The target was an SCO family protein from an unclassified Paracoccus.

Target sequence: MIFRANALLLVLAAILPGPARAHEGHAHPPVPAQAVFPAERLSPPDLPVTDRFGTTKGFVSRYAEAPMLVVSFTYASCGTVCPLSNAVLAEVQDELTAAGARIVSLSIDPARDTPALMSVSAEQFGAGPSWEWVAGSVPDTRLLMTAFGVPVGPPEAHVPTILVGSLSSGEFTRVVGIPDPASLLAIAGAPAR

Starting minibinder sequence: MTKKERFEKRFRKYFKQQLILNHIIKHGEEYSKESRKKYEKLSDKEYDEFIDKMLKEYLKNFQ

Predicted structure:
Amino acid sequence: MIFRANALLLVLAAILPGPARAHEGHAHPPVPAQAVFPAERLSPPDLPVTDRFGTTKGFVSRYAEAPMLVVSFTYASCGTVCPLSNAVLAEVQDELTAAGARIVSLSIDPARDTPALMSVSAEQFGAGPSWEWVAGSVPDTRLLMTAFGVPVGPPEAHVPTILVGSLSSGEFTRVVGIPDPASLLAIAGAPAR
Amino acid sequence: MTKKERFEKRFRKYFKQQLILNHIIKHGEEYSKESRKKYEKLSDKEYDEFIDKMLKEYLKNFQ
Repeated sequence: MIFRANALLLVLAAILPGPARAHEGHAHPPVPAQAVFPAERLSPPDLPVTDRFGTTKGFVSRYAEAPMLVVSFTYASCGTVCPLSNAVLAEVQDELTAAGARIVSLSIDPARDTPALMSVSAEQFGAGPSWEWVAGSVPDTRLLMTAFGVPVGPPEAHVPTILVGSLSSGEFTRVVGIPDPASLLAIAGAPAR
Repeated sequence: MTKKERFEKRFRKYFKQQLILNHIIKHGEEYSKESRKKYEKLSDKEYDEFIDKMLKEYLKNFQ
């Protein structure tokens, strides 16, 4: 039995902000698809960031010598989609490192992301020595996010964002959503394993 | 064990650990052996379905 009203109802269900399909995961948001953007020139400030061992240094001073920098905007206690993004980084970190990358997870929730909490999360994902986790102060984090073109707002509302580039060139490729392993490797010029 | 199977096994562990951490922080508790133990049995159908959905999406692109 075919009802055109039923087909229209399904379309309305897809449009309405309340349909279970559009927002049904109140505690479980949809998995955001990867979007890759053209390279852009960015100039982040050398603001202080503290790593999971308690060492504080300017962001640019920390990473200026890296031939490639992979910057991931995330937070340690994320219970939604960030763990998949971090698991992708864990899967490809050896290939990225072999291609000369340093990986930095820059906290977007610096008020909660203490060195101890960042260490728990970094260890859970098996972060190697080339994958650092850092947090700045609240105001410095906003400035760093702004410099990288990452929207400032509540951590729970942020979509995972990764930038791949270098501080020396200032050129970065933006990846929004859950990254594809092959896309990250291709952008970094890293061979697939 | 295949590369896909290894990733799937590790991701289920990662996500479970992140759920525990998230719940500890949401309840204003310190991360410790005691607080982890309190939430170690955290499991429900919605989280299992979300894990399966995420793995299905990721494994399509796994290469």

All structures and outcomes described here were predicted by computation rather than measured.

The first candidate introduced Q18I/N22S/I25Q into helix 1 of the starting design, which served as the initial reference. Binder Gln18 had hydrogen-bonded to target Ser121 and the backbone of Ala76 and Cys78, Asn22 had bonded to the target's Ser77 backbone, and Ile25 had rested against target Ser77 and Leu117. Once these substitutions were in the sequence, predicted affinity was far lower. No reliable binding mode emerged. Losing both amides and a nonpolar contact probably undermined this stretch of helix, although their separate effects were unresolved.

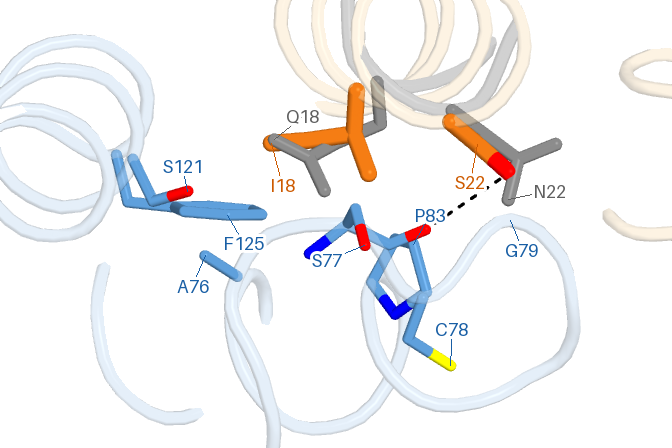
Q18I and N22S near target Ala76, Ser77, Cys78 and Ser121, with old side chains in gray, new ones in orange and target residues in blue. The close-ups each come from a single predicted structure, whose polar contacts are dashed; the description keeps to bonds found in a majority of the models.

Y58F removed the hydroxyl from a helix 2 tyrosine that touched target Leu84. Incorporating it did not appreciably alter predicted affinity, and the reference was kept. Phe58 lay among target Val31, Leu84, Val88 and Ile178, a nonpolar setting in which the hydroxyl appeared dispensable.

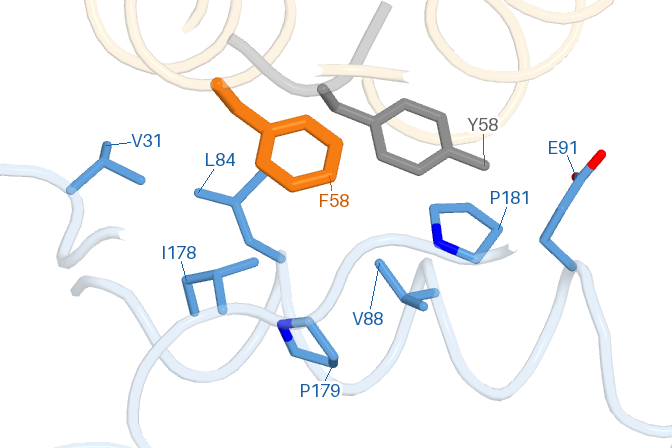
Y58F among target Val31, Leu84, Val88 and Ile178.

Y31R replaced a loop tyrosine that leaned on target Val120. The binder bearing it was predicted to engage the target less tightly than the reference did. Its placement was uncertain, but a flexible, charged arginine may have been a poor substitute for tyrosine beside a valine.

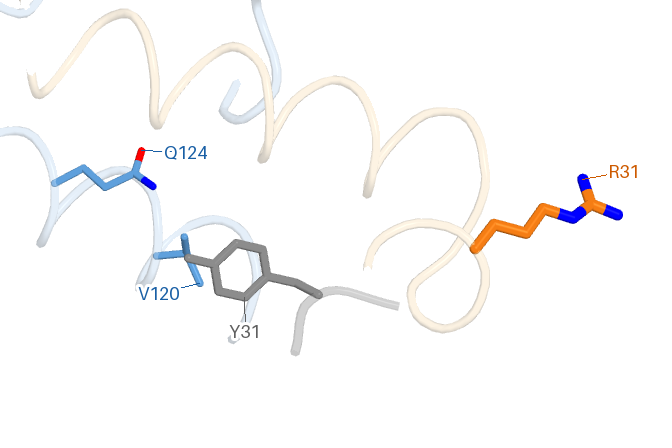
Y31R, overlaid on the reference pose, beside target Val120 and Gln124.

L21E altered a helix 1 leucine in contact with target Ser77, Leu117 and Val120. With glutamate in the sequence, computed affinity was much lower. The complex could not be modelled with confidence. A likely cause was the cost of shielding a carboxylate from water against a largely hydrocarbon surface.

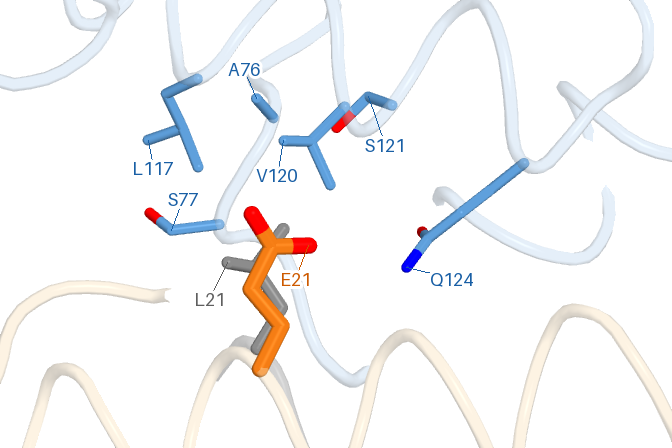
L21E near target Ser77, Leu117 and Val120.

F7M/I25A changed two helix 1 residues: Phe7, which lay against target Ala87 and Glu91, and Ile25, which met target Ser77 and Leu117. Incorporating the pair sharply reduced predicted affinity. No dependable pose was obtained. Removing a ring at one end of the helix and shortening a side chain at the other plausibly weakened packing, though either could have dominated.

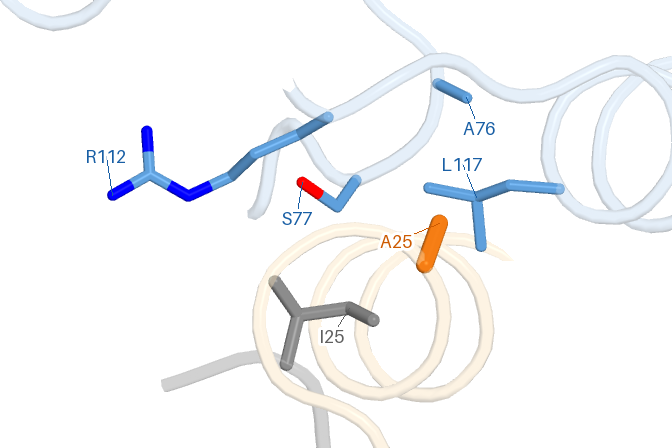
I25A, overlaid on the reference pose, near target Ser77, Arg112 and Leu117.

Y31Q placed a neutral amide where the binder's tyrosine met target Val120. This candidate was expected to bind less tightly than the reference. Gln31 still reached the valine, suggesting that contact alone did not reproduce what tyrosine supplied.

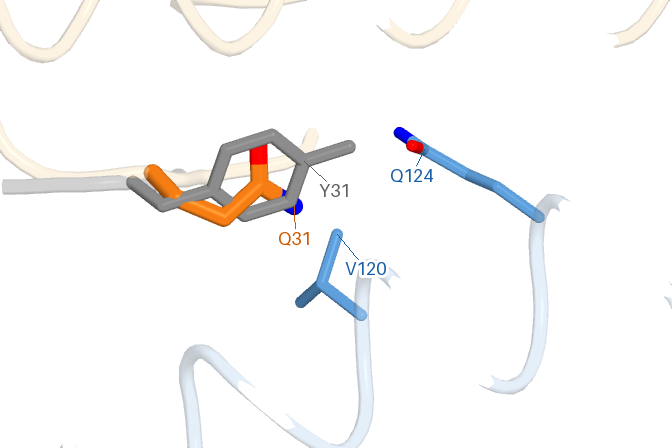
Y31Q beside target Val120 and Gln124.

Q17S shortened a helix 1 residue that touched target Gln124. Once it was in place, predicted affinity was essentially unchanged, and the reference stood. Ser17 kept the contact and formed a hydrogen bond to target Gln124 through its own backbone, so the longer side chain was apparently unnecessary.

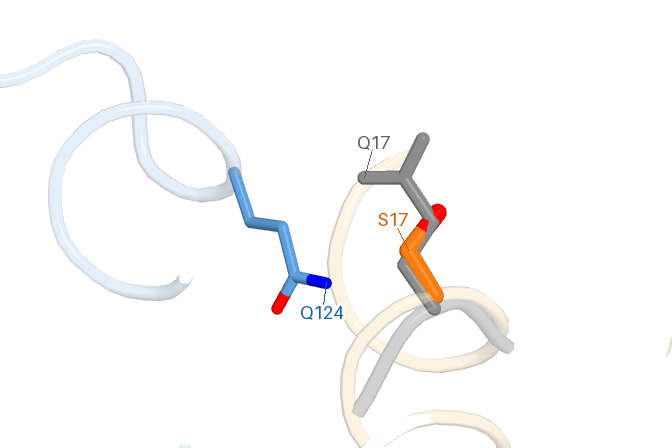
Q17S next to target Gln124.

Y14N/L19H/I25L again modified helix 1. Tyr14 had covered target Ala87, Gln124 and Phe125, Leu19 had only grazed target Gly79, and Ile25 had met target Ser77 and Leu117. Incorporating these substitutions greatly reduced computed affinity. The model gave no trustworthy arrangement of the chains. A polar asparagine may have suited the target's Phe125 poorly, but the other two changes could also have been responsible.

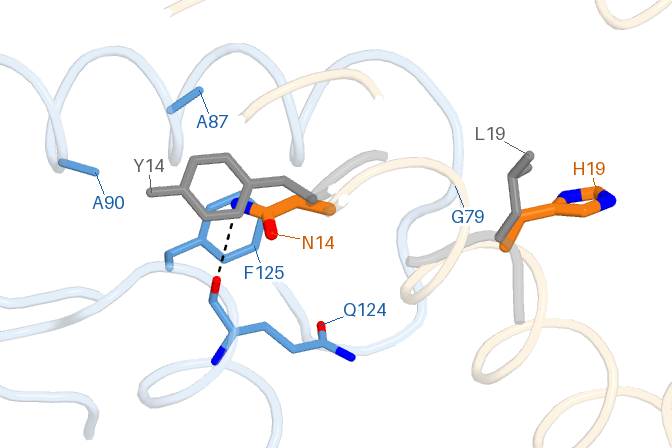
Y14N and L19H near target Gly79, Ala87, Gln124 and Phe125.

Y14I alone replaced the tyrosine lying against target Ala87, Gln124 and Phe125. The binder bearing it was predicted to engage the target more tightly and became the new reference. Ile14 touched only target Phe125. Elsewhere, binder Phe7 reached target Leu84, Phe15 reached target Gly79, and Gln18 traded its hydrogen bond with the target's Cys78 backbone for one with Gln124. A smaller side chain that remained nonpolar may have let the helix settle more favorably.

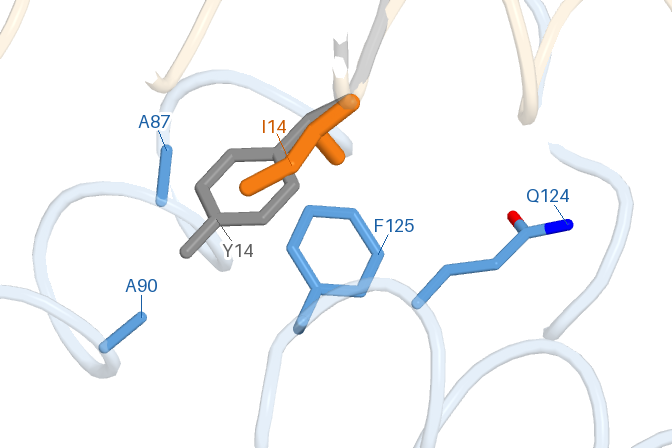
Y14I near target Ala87, Gln124 and Phe125.

K53E reversed the charge of a helix 2 residue adjoining target His28. With this substitution in the sequence, predicted affinity stayed about the same, and it was not retained. Glu53 scarcely reached the histidine, implying that the lysine contact had contributed little.

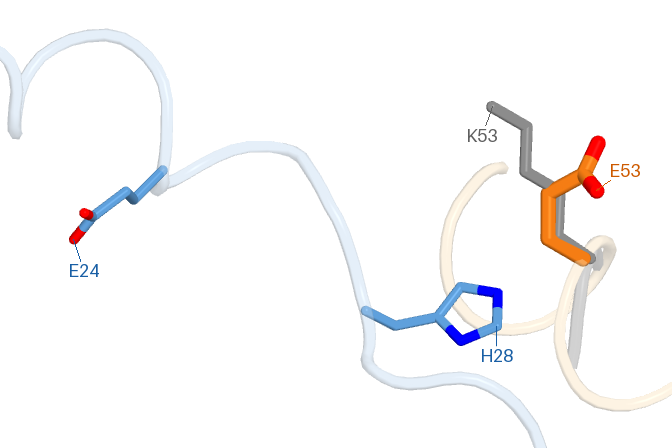
K53E near target Glu24 and His28.

Y31F removed only the hydroxyl from the binder tyrosine beside target Val120. Incorporating it reduced predicted affinity. Phe31 maintained that contact and binder Phe50 gained one with target Ala27, while binder Gln18 switched its bond from target Gln124 back to the Cys78 backbone. Arginine, glutamine and phenylalanine had all fallen short, suggesting that both ring and hydroxyl mattered, although the contacts did not reveal the hydroxyl's role.

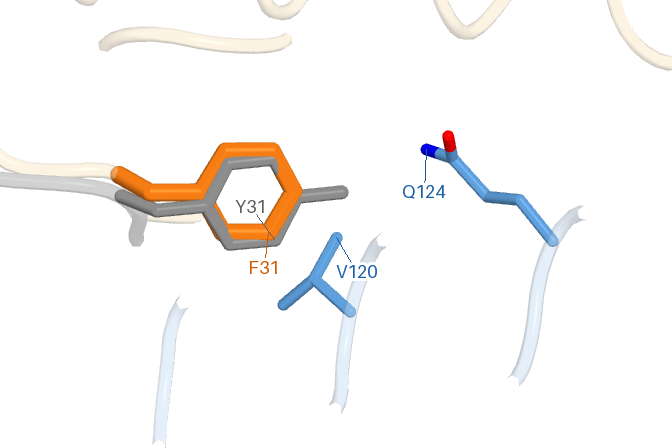
Y31F beside target Val120 and Gln124.

F7Y/N22K/F50G spanned both helices. Phe7 had contacted target Leu84, Ala87, Val88 and Glu91, Asn22 had bonded to the target's Ser77 backbone, and Phe50 had rested on target His28 and Pro29. This binder was computed to engage the target less tightly than the reference did. Tyr7 no longer reached target Leu84 or Val88, Lys22 touched target Ser77 without the hydrogen bond, and Gly50 made only glancing contacts. Binder Gln18 also lost its bonds to target Ala76 and Ser121. Any of these losses could have contributed.

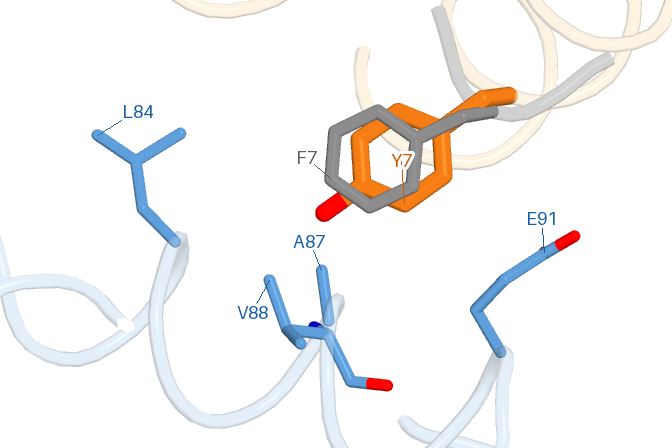
F7Y near target Leu84, Ala87, Val88 and Glu91.

L21V/Y58V shrank one residue on each helix. Leu21 had met target Ser77, Leu117 and Val120, while Tyr58 in this reference touched target Val31, Leu84 and Ile178 and hydrogen-bonded to the Pro179 backbone. Once both valines were present, predicted affinity was far lower. Val21 retained only target Ser77, and Val58 only target Leu84. Binder Phe7 and Phe11 also lost nonpolar contacts. Valine was probably too short to fill one or both sites.

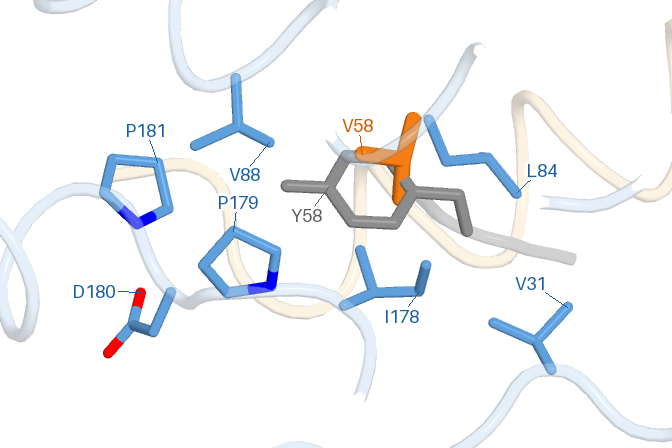
Y58V near target Val31, Leu84, Ile178 and Pro179.

Q18N/E57D shortened each side chain by a methylene group. Binder Gln18 had bonded to target Ser121, Gln124 and the Ala76 backbone and touched Pro83 and Phe125. Glu57, on helix 2, had contacted target Pro30 and bonded to the Val31 backbone. Incorporating the pair reduced predicted affinity. Asn18 bonded to the target's Cys78 backbone instead and lost Phe125, whereas Asp57 kept its hydrogen bond but lost target Pro30. The wider disruption at position 18 suggested that glutamine's reach mattered, though its effect was not isolated.

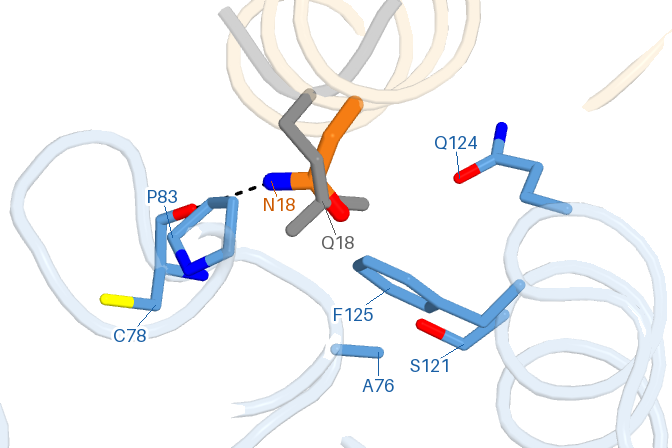
Q18N near target Ala76, Cys78, Ser121 and Gln124.

I14W/E57I replaced the isoleucine against target Phe125 and the glutamate bonded to the target's Val31 backbone. The resulting binder was predicted to engage the target far less tightly than the reference did. Its position on the target remained unresolved. Tryptophan may have crowded a site where isoleucine had outperformed tyrosine, and isoleucine at position 57 could not supply a side-chain hydrogen bond.

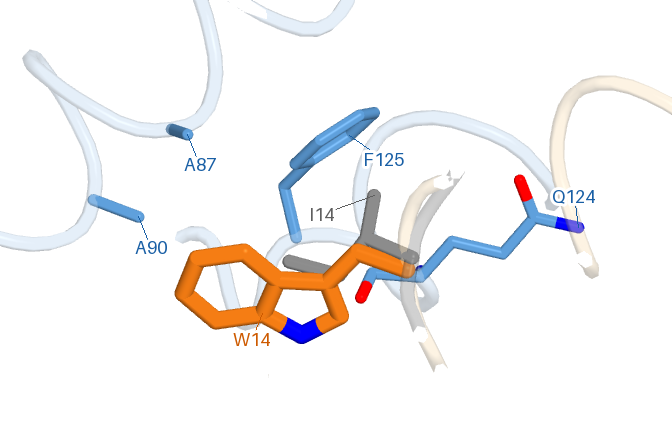
I14W near target Ala87, Gln124 and Phe125.

Q17D/Y58F changed the glutamine beside target Gln124 and the tyrosine that touched target Val31, Leu84 and Ile178 and bonded to the Pro179 backbone. Once both were in the sequence, predicted affinity was higher, and this candidate became the reference. Asp17 only brushed target Gln124, while Phe58 gave up the hydrogen bond and added contact with target Val88. Closer nonpolar packing may have helped. However, Y58F alone had been neutral in the starting design, so the gain could have depended on Asp17 or on the Ile14 background.

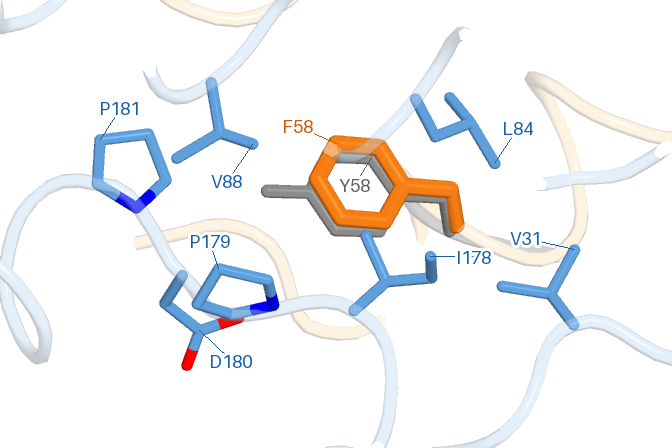
Y58F among target Val31, Leu84, Val88 and Ile178.

F11W/F58M/F62W replaced three phenylalanines. Phe11, on helix 1, had touched target Ala87 and Ala90; Phe58 had met target Val31, Leu84, Val88 and Ile178; and Phe62, in the binder's tail, had rested on target Pro181. Incorporating the set left computed affinity about level, and the reference was kept. Trp11 reached target Phe125 and hydrogen-bonded to Glu91, but Met58 contacted only target Leu84 and Ala87, and Trp62 found no stable partner. Gains and losses may have cancelled.

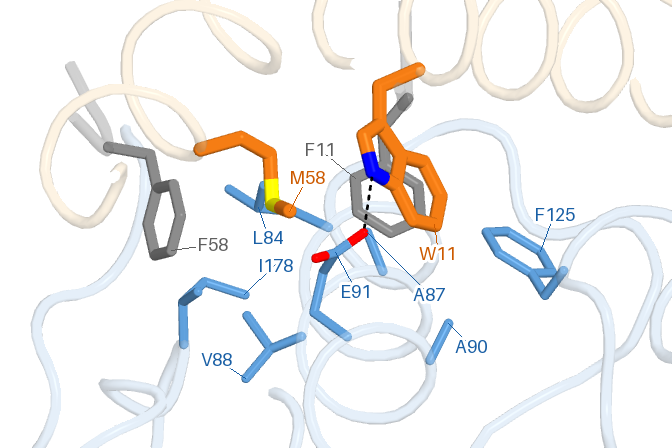
F11W and F58M near target Leu84, Ala87, Glu91 and Phe125.

K53E/F62W/Q63K altered helix 2 and the tail. Lys53 had adjoined target His28, Phe62 had touched target Pro181, and Gln63 had made no persistent contact. The binder bearing these substitutions was predicted to engage the target more tightly and replaced the reference. Glu53 no longer held any target contact, Trp62 lay against target Pro181, and both Lys63 and Phe58 reached target Asp180. A positive charge near that aspartate was a plausible benefit, although no salt bridge was identified. K53E had been neutral alone in an earlier background, which pointed toward the tail without establishing which substitution helped.

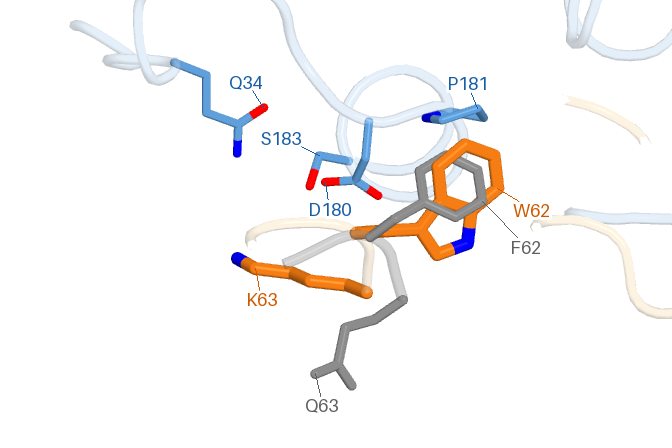
Q63K and F62W near target Asp180 and Pro181.

This last reference was the best design overall, carrying Y14I/Q17D/K53E/Y58F/F62W/Q63K. Its interface was modelled with confidence, and its predicted binding was far stronger than that of the starting design.

Final sequence: MTKKERFEKRFRKIFKDQLILNHIIKHGEEYSKESRKKYEKLSDKEYDEFIDEMLKEFLKNWK

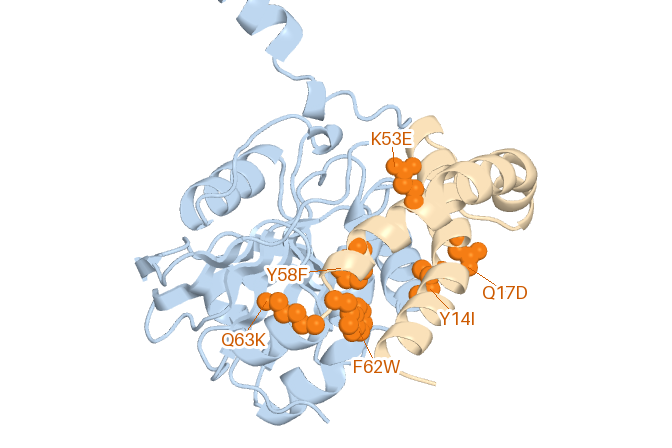
The final complex, with the target in pale blue, the binder in pale orange and side chains differing from the start as orange spheres.

Overall, the predictions favored an interface carried by binder helix 1 and supported by helix 2. Phenylalanines at binder positions 7, 11 and 15 covered the target helix bearing Pro83, Leu84 and Ala87, while a compact nonpolar isoleucine at position 14 suited target Phe125. Binder Gln18 supplied an amide long enough to bond with target Ser121 and Gln124, and Asn22 sat beside target Ser77 and Gly79. Binder Leu21 and Ile25 provided nonpolar bulk along the patch around target Leu117 and Val120, and tyrosine was preferred over every alternative tried at position 31.

On helix 2, the predictions favored an aromatic ring at position 58 against target Leu84, Val88 and Ile178, with Phe50 beside target His28 and Glu57 bonded to the target's Val31 backbone. Trp62 and Lys63 near target Pro181 and Asp180 belonged to a favored combination, and binder positions 17 and 53 tolerated the polar and acidic replacements tested. The clearest changes to avoid were an acidic residue at position 21 and loss of Tyr31. With less certainty, because they were tested only in combination, the predictions also disfavored replacing Gln18, Asn22 or Ile25, shrinking positions 21 and 58 to valine, and placing asparagine or tryptophan at position 14.